# Reading a minibinder's interface with a TlpA disulfide reductase

The target is a bacterial protein disulfide reductase of the TlpA family, a relative of thioredoxin.

Target sequence: MRFALLVSLFLLAACGGDAPNVPGNGSPAPAFKAERLSGGTLELPGDLAGKVVAIRFWADWCPYCRNEMAALNPLYADLKAQGMEMLAVNVAQGLDRIEPFVADLKIVYPVLFDPDGAIARSYGVSALPVTWFVDREGRLRGKIVGESTPDIFLARARELLGNPHGQ

The site is mostly loops, including those around Trp61 and Ser126, bordered by helices and strands. The binder is a helical protein of 78 residues.

Starting binder: GYHLSDAEFEEVLEYVIQRAEQKNGGKPLKKSVARRRLRRFLAKKSPEEDLKEIVADGVDEMLEYLAEKAAAGEDDDD

The predicted pose of the binder on its target:
């Protein structure tokens, strides 16, 4: 192993940010500040430092968004106790669509506004639903695109909650 | 016509393009063509229609365009 290569990969420990799928080597999650449905603002990464974060992008017209979001409700309290946060980012809709959807599903995790879609675009989201995972260091660690199951979500969450970065 | 804010229109547009391309073997849609067709499509819809159904029908609109283009051997925009 050459010294010069390790120096380059030191910015990877740091790593060159375009090396996908290497544990601990993902891109930094795009920063954002968003208003919460419950009031006030949330800022990633600042308000969530040291947490595993699942960021779910959704809209009420999305055919697969409803059932998966409801199915995550019973998982939230336990995952939060383990150091995870779950964020539901509504893409480009207003209160007249967001409030009825959230109330009907009794969503228990934070709901955030993205009224101009800028957060979704910064995360490269062009289909719905998408769930991005962010590790405790603030780096993107993969996504789930489209219809999924609570078991797939839990497998990703448990890996990040119990698996230190690096190897 | 069915009215969407500019931001929501762009999100719906991205969705219908991606779904149509996925269903049509990945053949690309020009965004300018898709935007124009989606605007015309929405202009024909009444405000009373369900947005979820409008979005599903919008995907079908794009698939019909791709099928017409393939059958004609054309690569034109209107």
């Amino acid at each position: 192993m050459r010294f010069a290569l390790l120096v380059s990969l030191f910015l990877l420990a740091a790593c060159g940010g375009d090396a996908p799928n290497v544990p601990g080597n993902g891109s930094p999650a795009p920063a954002f500040k968003a208003e919460r449905l419950s009031g006030g603002t949330l800022e990633l990464p600042g308000d969530l430092a040291g947490k595993v974060v699942a960021i779910r992008f959704w809209a009420d017209w999305c055919p697969y968004c409803r059932n998966e979001m409801a199915a995550l409700n019973p998982l939230y309290a336990d995952l939060k106790a383990q150091g995870m946060e779950m964020l539901a980012v509504n893409v480009a809709q207003g209160l007249d669509r967001i409030e009825p959807f959230v109330a009907d599903l009794k969503i228990v995790y934070p709901v955030l506004f993205d009224p101009d879609g800028a957060i979704a675009r910064s995360y490269g989201v062009s289909a719905l639903p998408v769930t991005w995972f962010v590790d405790r260091e603030g780096r993107l660690r993969g996504k789930i695109v489209g219809e999924s199951t609570p078991d797939i979500f839990l497998a990703r969450a448990r890996e990040l909650l119990g698996n230190p970065h690096g190897q | 016509g069915y009215h969407l804010s500019d931001a929501e229109f762009e999100e719906v547009l991205e969705y219908v393009i991606q779904r149509a391309e996925q269903k049509n073997g990945g053949k690309p849609l020009k965004k300018s063509v898709a935007r124009r067709r989606l605007r015309r499509f929405l202009a024909k819809k009444s405000p009373e229609e369900d947005l979820k159904e409008i979005v599903a029908d919008g995907v079908d609109e794009m698939l019909e365009y791709l099928a017409e283009k393939a059958a004609a051997g054309e690569d034109d925009d209107d």

All structures and effects on binding here are computed rather than measured, and may be mistaken. Every substitution is in the binder, and each variant is built on and compared with the running best, initially the starting design.

## Helices 1 and 3

Alanine 7 to valine with tyrosine 15 to serine is computed to be unfavorable. Neither the starting design nor this variant docks in a reliable position, so contacts offer no explanation.

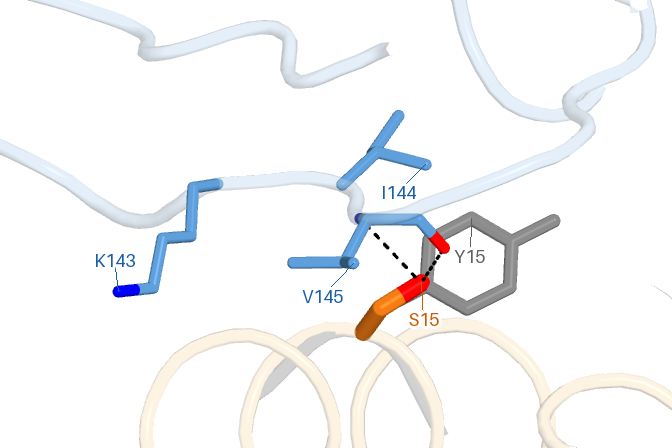
Tyrosine 15 to serine near target Lys143, Ile144 and Val145, with the old binder overlaid on the new pose, the old side chain gray, the new one orange and target residues blue. Here and below, any dashes link polar atoms that lie close in one sampled model; the text goes by what most predictions agree on, which may be fewer bonds.

Pairing tyrosine 15 to serine with lysine 52 to serine is also computed to be unfavorable. The binder's placement remains uncertain.

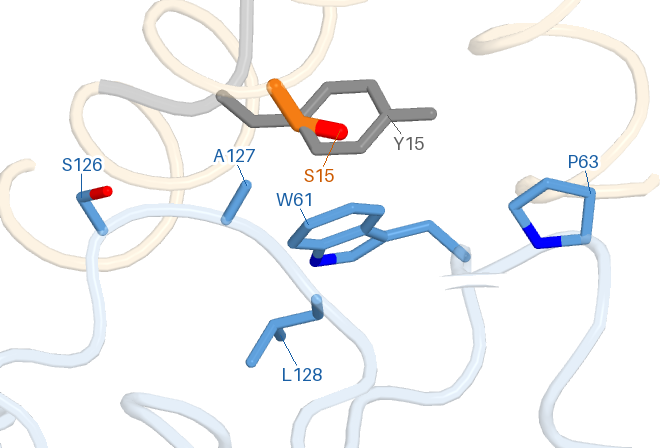
Tyrosine 15 to serine beside target Trp61, Pro63 and Leu128.

Valine 12 to tyrosine plus glutamine 18 to tryptophan gives a result computed to be unfavorable. Two added aromatic rings on helix 1 still yield no dependable binding mode.

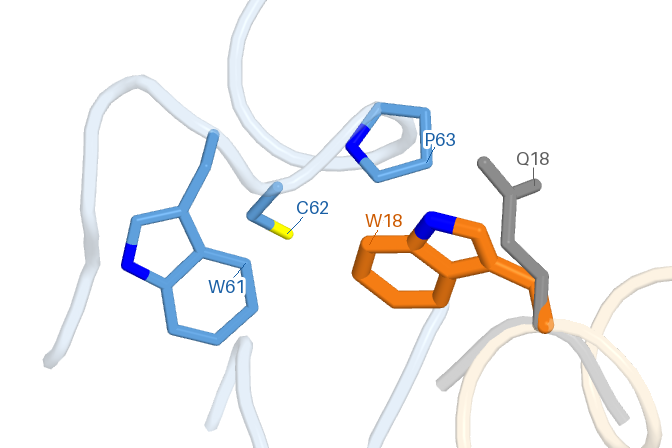
Glutamine 18 to tryptophan near target Trp61, Cys62 and Pro63, with the old binder overlaid on the new pose.

Glutamate 11 to phenylalanine with lysine 52 to serine is computed to be strongly favorable, and becomes the running best. A defined pose appears, with Phe11 of helix 1 nestled among target Trp61, Val91, Ala120, Val125, Ser126 and Leu128. This largely nonpolar pocket should suit a ring better than a carboxylate, which is costly to bury. Ser52, on helix 3, rests against target Trp61. Phe11 is the likelier driver, since Ser52 produced no clear pose earlier, but neither is tested alone.

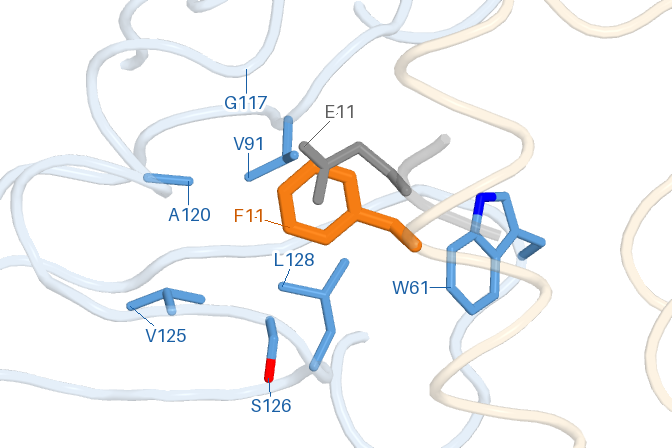
Glutamate 11 to phenylalanine among target Trp61, Val91, Ala120, Val125 and Leu128.

## Helices 2 and 3

Arginine 35 to alanine with glutamate 61 to aspartate is computed to be neutral and is not kept. These binder positions, on helices 2 and 3, make no lasting contact with the target before or after. Elsewhere, binder Glu8 comes near the like-charged target Asp60.

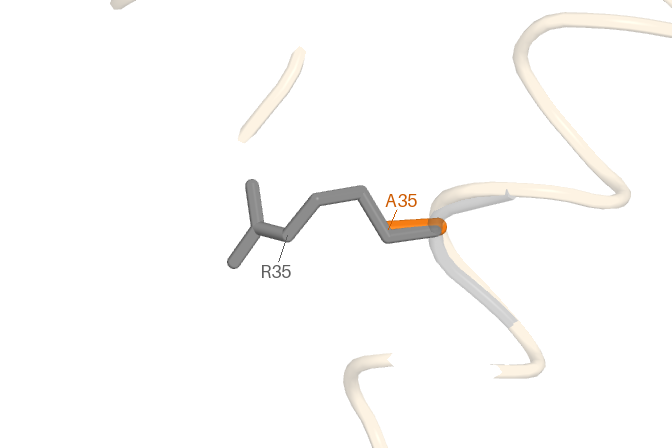
Arginine 35 to alanine, with the old binder overlaid on the new pose and no target residue near enough to draw.

## The pocket beside Trp61 and its rim

Phenylalanine 11 to leucine with arginine 19 to phenylalanine is computed to be strongly unfavorable. Position 19 lies against target Tyr64 either way, but Leu11 no longer reaches target Ala120 or Val125. Leucine is hydrophobic too, so the likely problem is incomplete filling of the pocket.

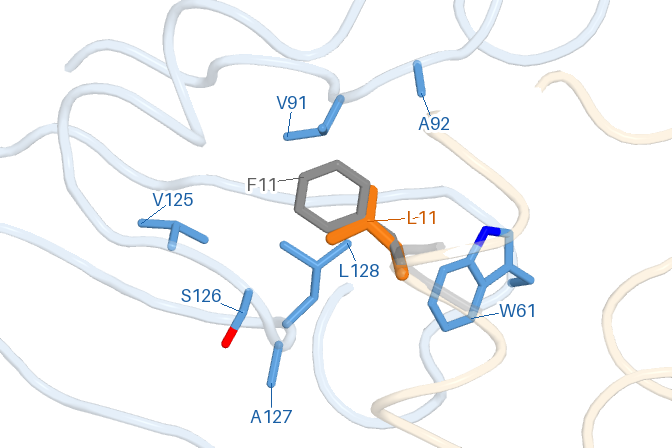
Phenylalanine 11 to leucine among target Trp61, Val91, Val125 and Leu128.

Alanine 7 to isoleucine together with valine 12 to threonine is computed to be highly unfavorable. Ile7 keeps target Asp116 and adds Ala92, but Thr12 only grazes target Trp61, and binder Leu51 loses target Arg97. Threonine resembles valine with one methyl exchanged for a hydroxyl, probably a poorer partner for the tryptophan ring.

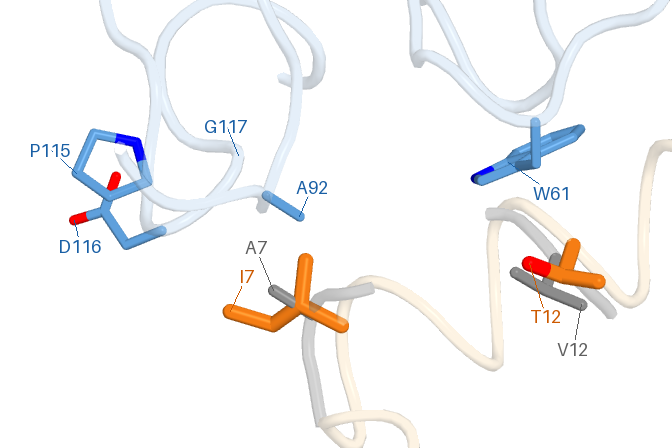
Alanine 7 to isoleucine and valine 12 to threonine near target Trp61, Ala92 and Asp116.

For tyrosine 2 to glutamine with phenylalanine 11 to histidine, the effect is computed to be strongly unfavorable. Tyr2, in a binder loop, hydrogen-bonds to target Arg97, which Gln2 scarcely reaches. His11 gains a hydrogen bond to the target's Ser126 backbone but packs against only Val91 and Ser126, and binder Glu8 loses its bond to target Trp61. One polar bond seems a poor trade for so much nonpolar burial.

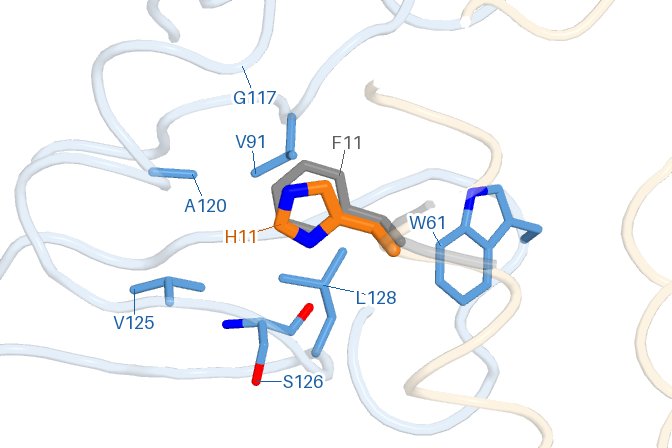
Phenylalanine 11 to histidine among target Trp61, Val91, Ser126 and Leu128.

Tyrosine 2 to methionine with glutamate 14 to valine is computed to be very unfavorable. Binder Tyr2 bonds to target Arg97 and binder Glu14 lies along target Ser126 and Ala127, but with both made nonpolar, the pose becomes unreliable. Either substitution could be responsible.

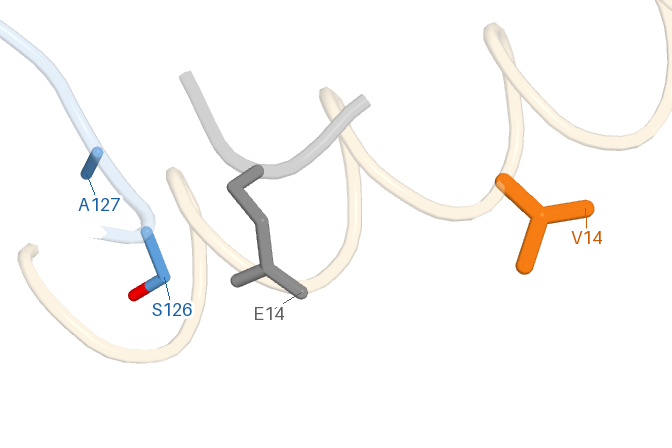
Glutamate 14 to valine beside target Ser126 and Ala127, with the variant overlaid on the earlier pose.

## Helix 1 across the target's loops

Tyrosine 15 to serine, now with aspartate 57 to glutamate, is computed to be favorable, and both enter the running best. Tyr15 leans on target Trp61 and Pro63. Ser15 keeps Trp61, trades Pro63 for Ala127 and hydrogen-bonds to the target's Leu128 backbone, while binder Gln18 also reaches Ala127. Position 57, on helix 3, stays clear of the target, so serine is the likelier cause. Its earlier appearances lacked Phe11, suggesting that this short hydroxyl helps only once the helix is anchored.

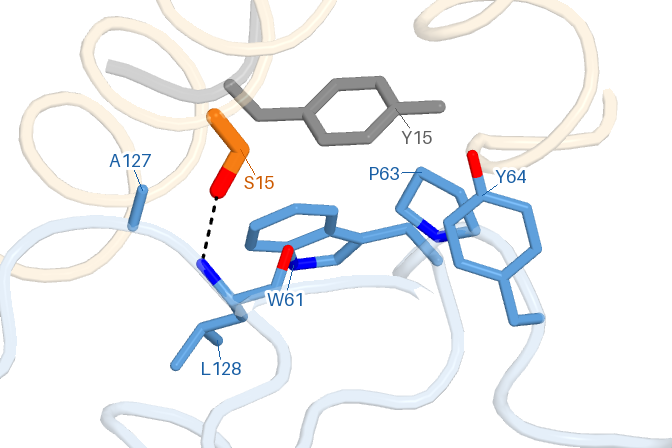
Tyrosine 15 to serine among target Trp61, Pro63, Ala127 and Leu128.

Alanine 7 to lysine with glutamate 8 to glutamine is computed to be unfavorable. Lys7 touches target Asp116, as alanine does, without forming a salt bridge. Glu8 hydrogen-bonds to target Trp61 and Gln93 and forms a salt bridge with Arg97, whereas Gln8 merely brushes Trp61, Ala92 and Gln93. These bonds appear to outweigh any repulsion from target Asp60.

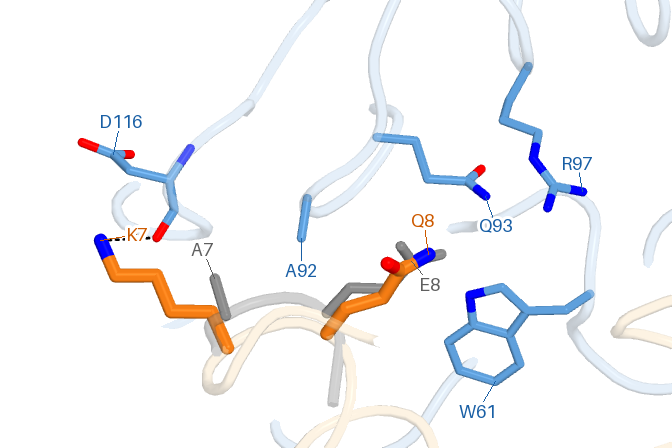
Alanine 7 to lysine and glutamate 8 to glutamine near target Trp61, Gln93, Arg97 and Asp116.

Combining valine 12 to tryptophan with serine 15 to valine is computed to be strongly unfavorable. Trp12 extends beyond target Trp61 to Ser126, Ala127 and Leu128, but the binder shifts. Val15 cannot make serine's hydrogen bond, binder Phe11 loses target Trp61, and binder Ala7 loses target Asp116. The large ring may gain its contacts by displacing its neighbors.

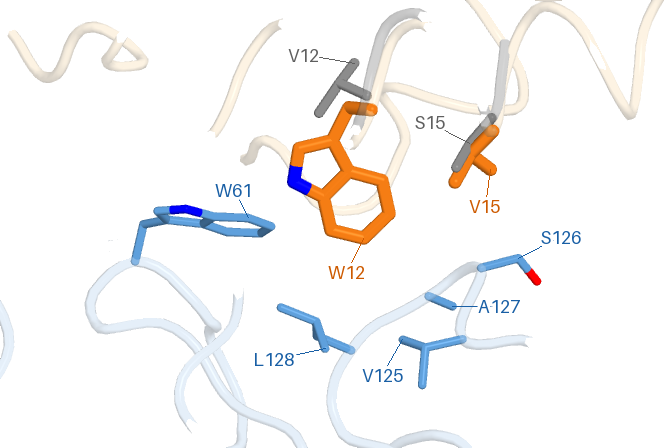
Valine 12 to tryptophan and serine 15 to valine near target Trp61 and Leu128, with the old binder overlaid on the new pose.

Phenylalanine 11 to tryptophan with glutamate 14 to asparagine is computed to be about neutral, so the running best stands. Trp11 fills much the same pocket, and Asn14 hydrogen-bonds to the target's Ser126 backbone, where glutamate only packs. The pose shifts: binder Gln18 and Arg19 gain contacts, while Ala7 and Ser15 lose some. Gains and losses may cancel.

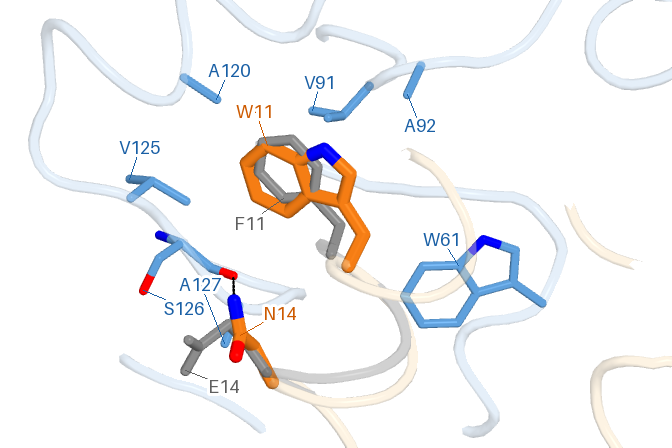
Phenylalanine 11 to tryptophan and glutamate 14 to asparagine near target Trp61, Val91, Ser126 and Ala127.

Alanine 7 to valine with glycine 58 to alanine is computed to be favorable, and the pair joins the running best. Val7 retains target Asp116 and adds Ala92. Position 58 makes no steady contact, though alanine generally stabilizes a helix better than glycine, so either may contribute. Val7's earlier setback comes without a defined pose, and Ile7, which makes the same contacts, may have been undone by its partner Thr12.

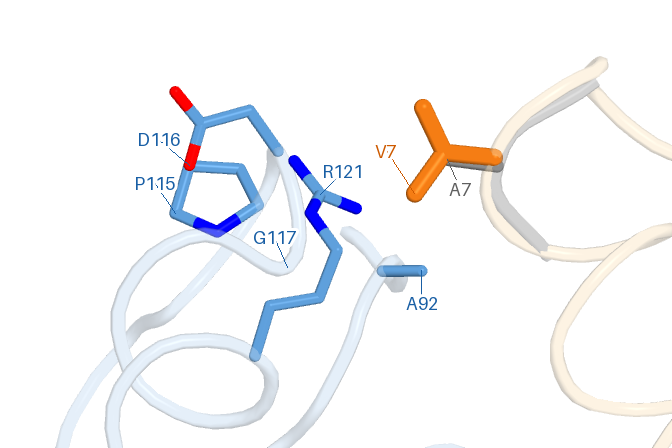
Alanine 7 to valine beside target Ala92, Pro115 and Asp116.

Phenylalanine 11 to valine plus glutamate 14 to methionine is computed to be highly unfavorable. The contacts of Phe11 in the pocket and Glu14 along the target's Ser126 loop give way to an uncertain pose. Valine is probably too short for the pocket, and methionine may add to the loss.

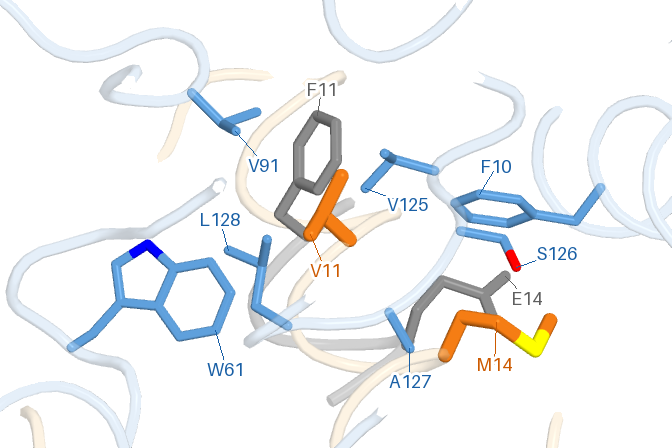
Phenylalanine 11 to valine and glutamate 14 to methionine near target Trp61, Val91, Ser126 and Leu128.

With glutamate 8 to phenylalanine and valine 12 to leucine, the result is computed to be strongly unfavorable. Phe8 touches target Trp61 and Gln93 but cannot replace glutamate's hydrogen bonds to them, a plausible cause. Leu12, like valine, contacts only target Trp61.

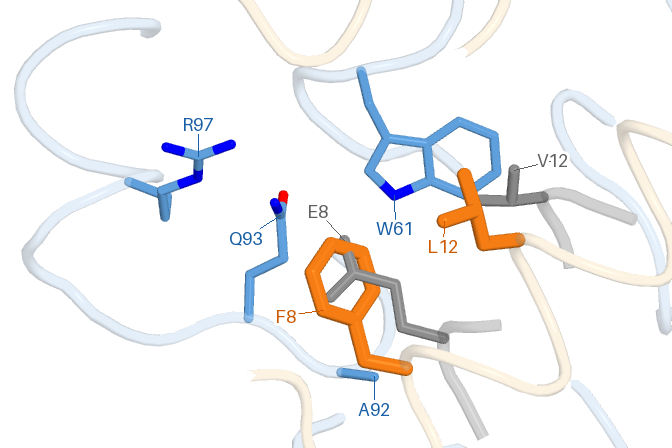
Glutamate 8 to phenylalanine and valine 12 to leucine near target Trp61, Ala92 and Gln93.

Glutamate 8 to glycine with glutamate 14 to leucine is computed to be very unfavorable, and no reliable pose remains. Glycine removes the side chain that bonds to target Trp61 and Gln93 and may loosen helix 1. Leucine again puts a nonpolar group at position 14, beside the target's Ser126 loop.

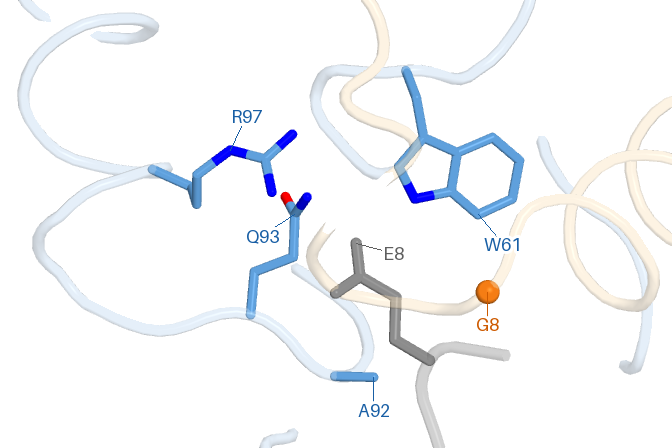
Glutamate 8 to glycine near target Trp61, Ala92 and Gln93, with the variant overlaid on the earlier pose.

## The whole interface

The best design overall carries Val7, Phe11, Ser15, Ser52, Glu57 and Ala58. It has a confidently predicted interface and is computed to be far more favorable than the start.

Final binder: GYHLSDVEFEFVLESVIQRAEQKNGGKPLKKSVARRRLRRFLAKKSPEEDLSEIVAEAVDEMLEYLAEKAAAGEDDDD

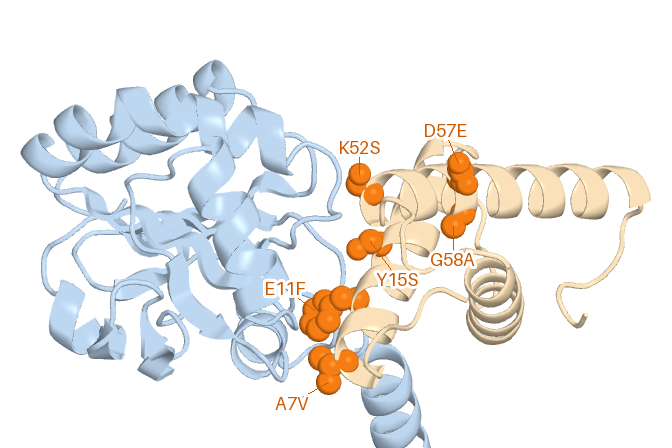
The final complex, with the target pale blue, the binder pale orange and side chains that differ from the start as orange spheres.

The predictions favor an interface carried by binder helix 1, with a large aromatic side chain at position 11 in the pocket formed by target Trp61, Val91, Ala120 and Leu128. Phenylalanine suits it, and tryptophan appears tolerated. Around that anchor they favor Glu8 bonding to target Trp61 and Gln93, Ser15 bonding to the target's Leu128 backbone, and a polar residue at 14. Compact valines fit at 7, against target Ala92 and Asp116, and at 12, against target Trp61. Binder Leu51, Ser52 and Val55 also cover that tryptophan from helix 3, while binder Gln18 touches target Ala127 and binder Arg19 bonds to target Tyr64.

Because substitutions come in pairs, the individual preferences are inferences. The predictions argue against small or polar residues at 11, loss of the carboxylate at 8, bulkier or polar residues at 12, and nonpolar residues at 14 or in place of Ser15.